User: What surface does this minibinder cover on its target, the ribonuclease P protein component from Cytophagales?

Target: MSAYRLPKSGRLRGQKKIQELFKRGSSFYLQPFRVVFLKTTGTEAGHQVLFSVSKRDFKKATSRNRIKRLMKEAYRLNQNHISSLPELQIAYIYTAKEWPDFSLIQEKLIESFGRLKQYVEKS

Starting binder: QLREEAKRLYRELDELFDELEKRGLDEETRQGLELYTIAQDSFDDYVDALDESDDDDDDDDDDDDDDDDDEDLIEFREVLDTLQDILNQ

Here is the predicted structure of the unmutated complex.
Amino acid sequence: MSAYRLPKSGRLRGQKKIQELFKRGSSFYLQPFRVVFLKTTGTEAGHQVLFSVSKRDFKKATSRNRIKRLMKEAYRLNQNHISSLPELQIAYIYTAKEWPDFSLIQEKLIESFGRLKQYVEKS
Amino acid sequence: QLREEAKRLYRELDELFDELEKRGLDEETRQGLELYTIAQDSFDDYVDALDESDDDDDDDDDDDDDDDDDEDLIEFREVLDTLQDILNQ
Repeated sequence: MSAYRLPKSGRLRGQKKIQELFKRGSSFYLQPFRVVFLKTTGTEAGHQVLFSVSKRDFKKATSRNRIKRLMKEAYRLNQNHISSLPELQIAYIYTAKEWPDFSLIQEKLIESFGRLKQYVEKS
Repeated sequence: QLREEAKRLYRELDELFDELEKRGLDEETRQGLELYTIAQDSFDDYVDALDESDDDDDDDDDDDDDDDDDEDLIEFREVLDTLQDILNQ
């Protein structure tokens, strides 16, 4: 049984939830990501995360899907870094114009977890 | 064919966002980024459902997941309708 699979329940989805995230969430920029997040009081079984890639810099859907898969994989492999935090809704938006490699995505994703921990501790 | 319909729906979405950009609702604005994020997520859900169906051989298994696939398509069409409504304002 793979411990790295991102289950369907760990995906942030739905127009209402995404609208609430953008309306009420906080954000920060950590190249190559813009990160939007919201601390929730829900009873979900963990964090809900979505990944997006800027249309401005990557016009082809196939290109955006490839980058999104890299981000999903990096998150799947490293999500235990934030499993102890209170439940969050998170959007990672890839905003750089350069093609990423997996090592960079993984490194910066892990760095973003540190930023999320700091935010939750300040609250 | 399901792949051809997905390509048509993607082109429709792409055209709607081009029109939104002409109106200043692009990813640099809060509203444009929100709308794009919703649409991309909903479209990806729809495409993921199609890829899993296409990838696996078109078996004639009766598939309880039809409700999930229909739900993804319905959600995506609702997103397209929302974008069109904004453009009609």

Advisor: It covers a hydrophobic patch around target Ile18, Phe22 and Leu50, and basic residues including Arg11, Arg13, Lys55, Arg64 and Lys68. The binder's second helix supplies most of the contacts. All structures and effects on binding described here are computed, not measured.

User: What do Asp14→Trp and Asp41→Val do to the binder?

Advisor: Predicted affinity falls, so the starting design remains the parent, the best so far. In it, binder Asp14 forms a salt bridge with target Lys55, and Asp41 with target Arg11. Neither replacement can pair with a charge, which may be the cost, but the variant cannot be placed reliably on the target.

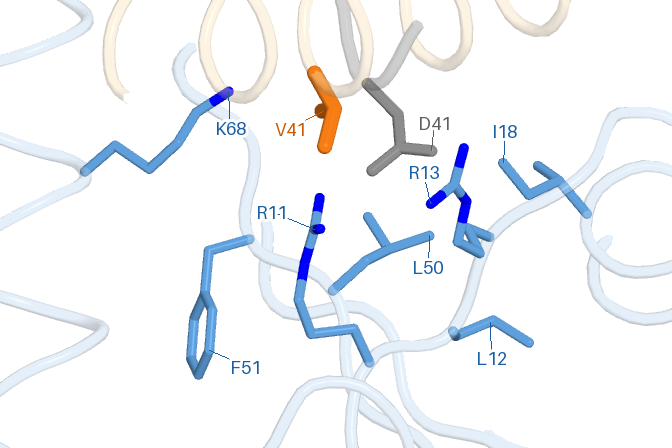
Asp41→Val, laid onto the parent's pose near target Arg11 and Ile18, with the old side chain gray, the new one orange and target residues blue. Throughout, dashed lines are the polar contacts of just the one model drawn; some don't hold up in repeat predictions, and the text doesn't count them.

User: How about Tyr10→Ser, Glu28→Gln, Tyr36→Ile and Val79→Ala?

Advisor: This is a far poorer predicted binder and is dropped. Both parent tyrosines hydrogen-bond to the target's backbone and its Arg64, Glu28 pairs with target Arg56, and Val79 grazes target Gln15. The new contacts are uncertain, but shortening the tyrosines and neutralizing Glu28 probably strips away polar anchors.

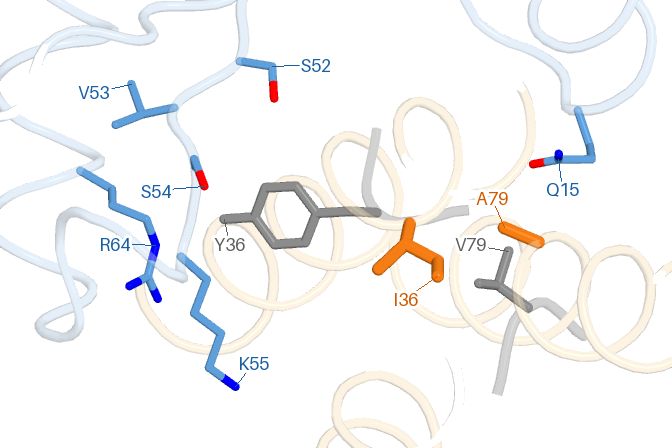
Tyr36→Ile and Val79→Ala, with target Gln15, Val53, Lys55 and Arg64.

User: And Glu28→Leu with Asp45→Phe?

Advisor: Predicted affinity is much lower, and the parent stays. Binder Glu28 normally pairs with target Arg56, and Asp45 with target Arg11 and Arg13. Hydrophobic replacements presumably leave those arginines without partners, though no dependable bound structure emerges to confirm it.

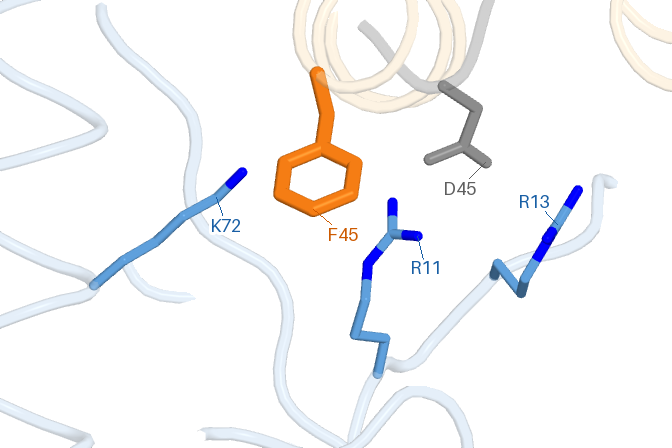
Asp45→Phe, laid onto the parent's pose beside target Arg11 and Arg13.

User: What comes of Phe17→Glu and Asp44→Glu?

Advisor: By the model, this variant is less likely to bind, so it is set aside. Binder Phe17 rests against target Lys55, and Asp44 forms a salt bridge with target Lys68. Losing the ring is the larger chemical change, but with the variant's position unresolved, neither substitution can be blamed alone.

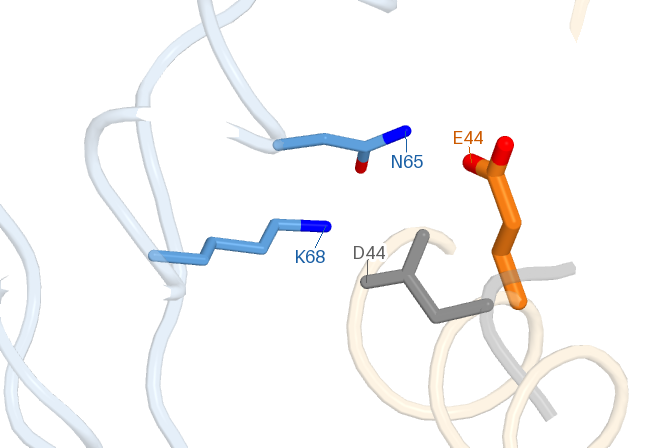
Asp44→Glu, with target Asn65 and Lys68.

User: What about Glu34→Met and Asp41→Asn?

Advisor: Predicted affinity rises, and this becomes the parent. Binder Met34 lies against target Gln19 and Phe22, as the glutamate does. Asn41 trades the salt bridge with target Arg11 for a hydrogen bond to the backbone of target Leu12, staying beside Ile18. Neutral side chains may suit this partly hydrophobic area, even though binder Asp45 also loses its bridge to Arg11.

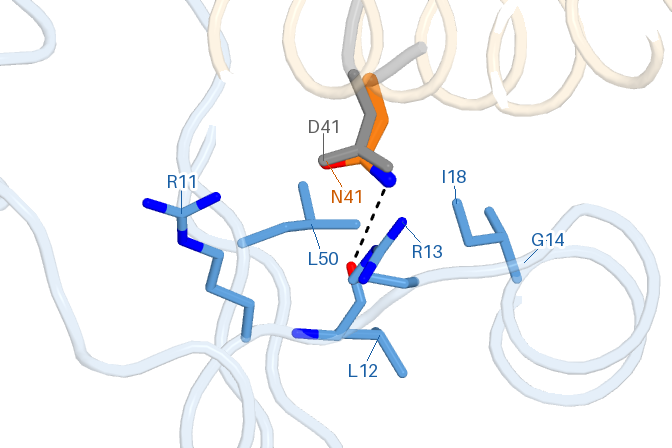
Asp41→Asn, with target Arg11, Leu12 and Ile18.

User: How do Glu15→Arg and Asp45→Glu fare?

Advisor: They give a better predicted binder, and both carry forward. Binder position 15 has no lasting target contact either way. Asp45 pairs only with target Arg13, whereas Glu45 bridges to Arg11 too. The extra reach is a plausible explanation, although it is not tested alone.

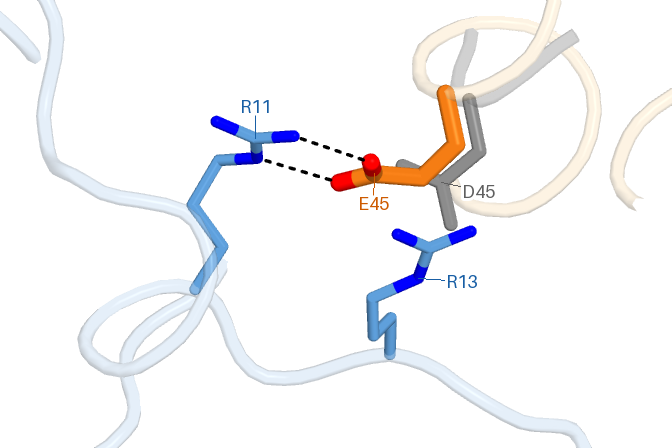
Asp45→Glu, with target Arg11 and Arg13.

User: What happens with Glu27→Lys and Asp51→Phe?

Advisor: Predicted affinity falls sharply, so neither is kept. Binder Glu27 hydrogen-bonds to target Ser54 and the backbone of Lys55 and Arg56, while Lys27 merely leans on Ser54. Phe51 loses the aspartate's salt bridge with target Arg5, and the binder shifts. Lysine cannot accept those hydrogen bonds, and its charge probably suits this basic loop poorly.

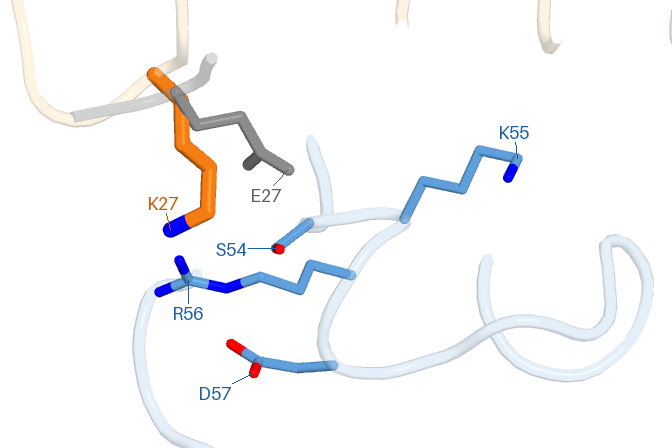
Glu27→Lys, with target Ser54, Lys55 and Arg56.

User: And Leu33→Val with Asp51→Trp?

Advisor: The variant is a poorer predicted binder, leaving the parent in place. Binder Leu33 touches target Phe22 and Ile93, but the shorter valine reaches only Phe22. Trp51 gives up the pairing with target Arg5 and finds no stable substitute. Either loss could account for the result.

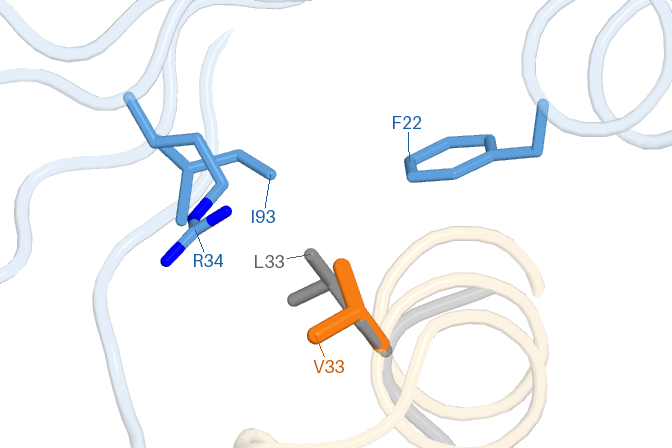
Leu33→Val, with target Phe22, Arg34 and Ile93.

User: What do Met34→Arg and Ile38→Val do?

Advisor: Predicted affinity is lower, and both are discarded. Binder position 34 still meets target Gln19 and Phe22, and position 38 still meets target Gln15 and Ile18, so these contacts explain little. Binder Arg30 no longer rests on Phe22, which may reflect looser coverage of the patch.

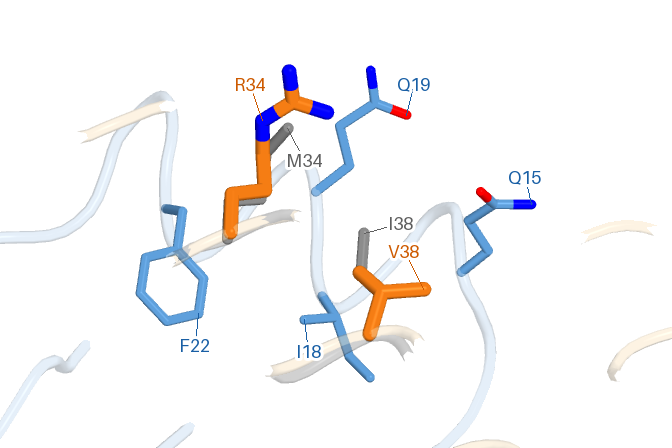
Ile38→Val and Met34→Arg, with target Gln15, Ile18, Gln19 and Phe22.

User: How about Glu28→Gln, Tyr36→Val, Asp55→Val and Val79→Ile?

Advisor: The model makes this variant far less likely to bind, and the parent stands. Binder Asp55 and Val79 only skim the target, whereas Glu28 pairs with target Arg56 and Tyr36 hydrogen-bonds to the backbone of target Val53. Losing that charge and hydroxyl seems the likelier cause, though the variant has no trustworthy placement.

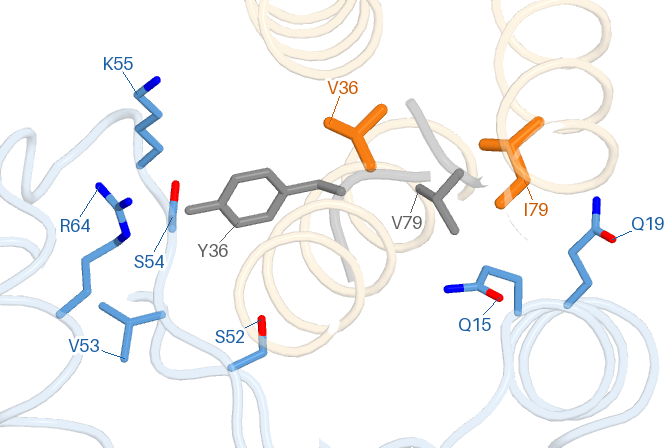
Tyr36→Val and Val79→Ile, with target Gln15, Val53 and Lys55.

User: What about Tyr36→Asp and Asp72→Trp?

Advisor: Predicted affinity falls steeply, and neither carries forward. Binder Asp36 loses the tyrosine's bond to target Val53 and scarcely reaches Lys55. Trp72 lies against target Arg13 without the former salt bridge. An acid apparently cannot replace the tyrosine's reach, even among basic residues, although Trp72 may share the blame.

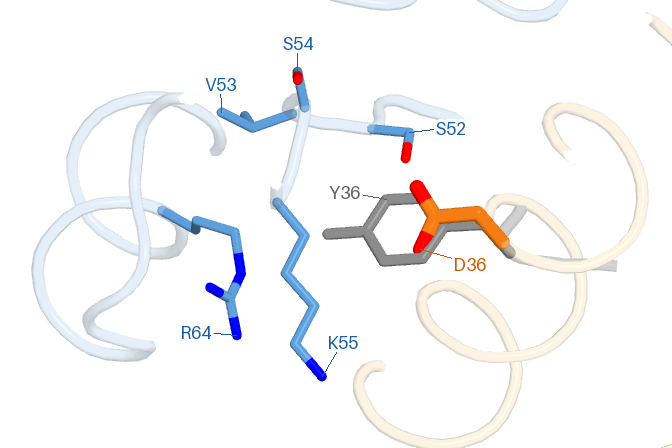
Tyr36→Asp, with target Ser52, Val53 and Lys55.

User: And Arg30→Trp with Asp72→Gln?

Advisor: This variant is more likely to bind, by the model, and is the new parent. Binder Trp30 keeps the arginine's contact and backbone hydrogen bond with target Phe22, loses the bond to Gly25, and adds contact with target Val36. Gln72 gives up the salt bridge with target Arg13. Broader hydrophobic coverage may outweigh those losses.

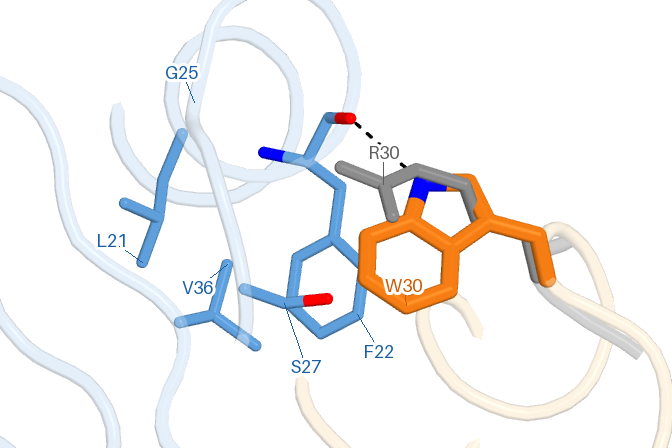
Arg30→Trp, with target Phe22, Gly25 and Val36.

User: What follows from Trp30→Phe, Leu33→Arg, Gln40→Tyr and Glu45→Gln?

Advisor: They make a much poorer predicted binder, which is dropped. Binder Phe30 loses the bond to target Phe22's backbone and the contact with Val36. Arg33 keeps the leucine's neighbours but brings positive charge close to target Arg34. Position 40 remains marginal, and Gln45 still touches target Arg13. Repulsion is a reasonable suspect, but it is not isolated.

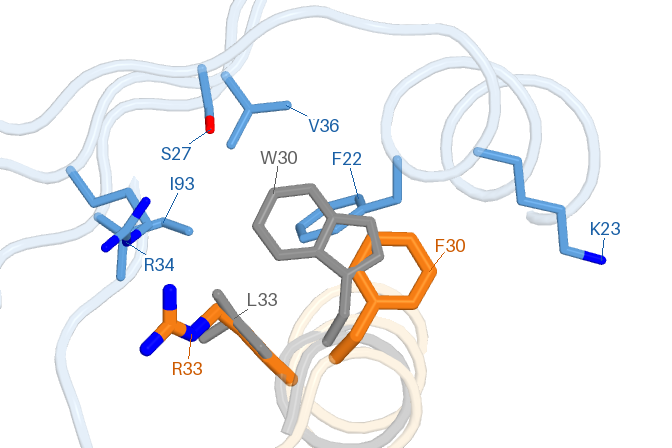
Leu33→Arg and Trp30→Phe, with target Phe22, Arg34, Val36 and Ile93.

User: How do Glu52→Gln and Val79→Tyr compare with the parent?

Advisor: Predicted affinity is lower, so the parent is retained. Binder Gln52 loses the glutamate's salt bridge with target Arg11, while Tyr79 makes fuller contact with target Gln15. That gain, even with a new bridge from binder Asp65 to target Lys8, seems not to compensate.

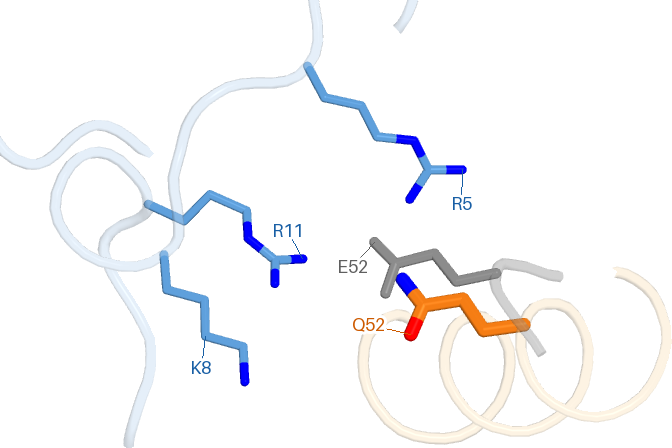
Glu52→Gln, with target Arg5, Lys8 and Arg11.

User: What about Trp30→Arg and Met34→Glu, which restore starting residues?

Advisor: Predicted affinity is about unchanged, and the parent keeps Trp30 and Met34. Binder Arg30 retains the bond to target Phe22's backbone but not the tryptophan's packing, and Glu34 still meets target Gln19 and Phe22. A new bridge from binder Asp48 to target Arg11 might offset a loss. Still, this cautions against crediting the earlier gains to Trp30 and Met34 over their companions, Gln72 and Asn41.

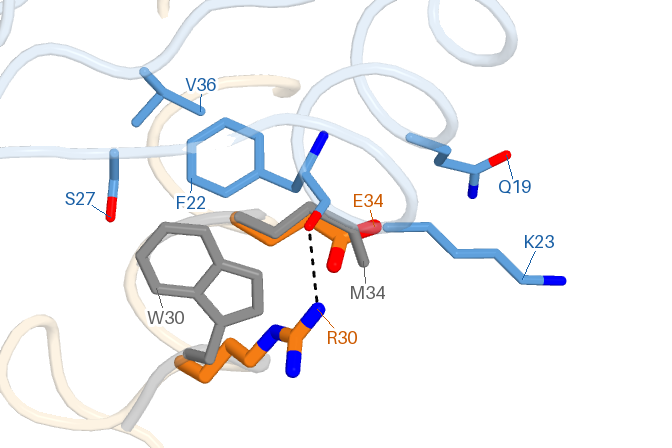
Trp30→Arg and Met34→Glu, with target Gln19, Phe22 and Val36.

User: And Glu5→Thr, Gln40→Glu, Asp44→Glu and Asp48→Ile?

Advisor: Predicted affinity is higher, and all are kept. Binder Glu40 turns a glancing contact with target Arg64 into a salt bridge, and Glu44 reaches target Lys72 as well as Lys68. Ile48 lies along target Arg5 and Arg11, where the aspartate only brushes Arg11. Position 5 of the binder has no persistent contact either way. Better charge pairing and packing probably contribute, but Asp44→Glu also appears in a poorer variant, so it cannot take the credit alone.

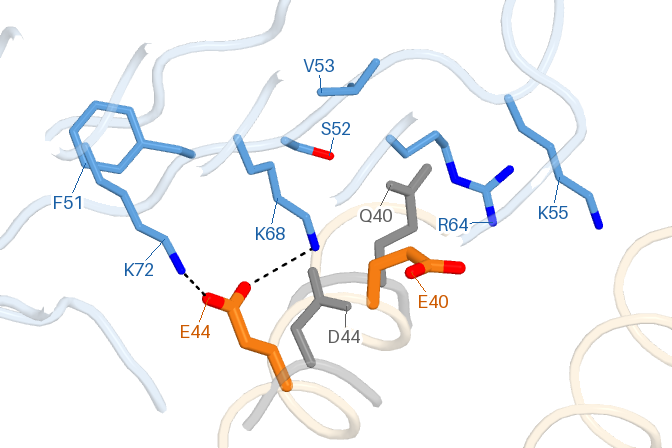
Asp44→Glu and Gln40→Glu, with target Arg64, Lys68 and Lys72.

User: Which design is best overall?

Advisor: That variant, a far better predicted binder than the start: QLRETAKRLYRELDRLFDELEKRGLDEETWQGLMLYTIAENSFEEYVIALDESDDDDDDDDDDDDDDDDDEQLIEFREVLDTLQDILNQ

It carries Glu5→Thr, Glu15→Arg, Arg30→Trp, Glu34→Met, Gln40→Glu, Asp41→Asn, Asp44→Glu, Asp45→Glu, Asp48→Ile and Asp72→Gln, and its interface is modelled with confidence.

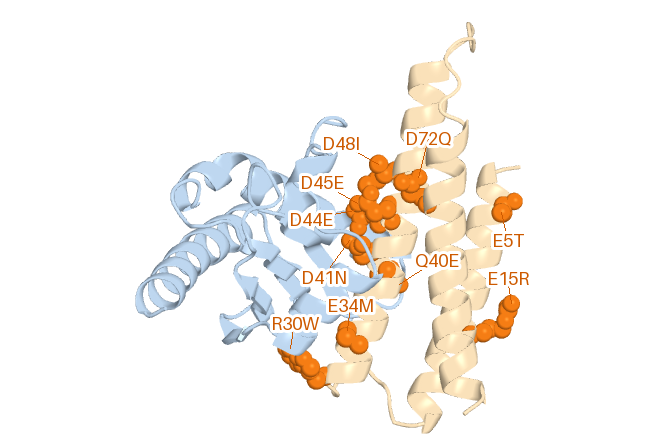
The final complex, with the target pale blue, the binder pale orange and side chains that differ from the start as orange spheres.

User: What does this target want from a binder?

Advisor: The predictions favor a helix that covers the hydrophobic patch and offers acids to the surrounding basic residues. Because substitutions come in groups, each position's role is an inference.

Over target Phe22 and Ile18, they favor binder Leu33, Thr37 and Ile38, with a neutral hydrogen-bonding Asn41. Trp30 and Met34 fit too, though arginine and glutamate together do about as well there.

Along the target stretch from Val53 to Arg64, they favor long, hydrogen-bonding tyrosines at binder positions 10 and 36 and acids at 14, 27 and 28. Glutamates at 40, 44 and 45 reach the target's arginines and lysines, supported by acids at 51 and 52 and a nonpolar side chain at 48.

They argue against shortening those tyrosines, trimming Leu33 or Ile38, placing positive charge at 27 or 33, and exchanging the acids at 14, 28, 45 or 51 for hydrophobic side chains.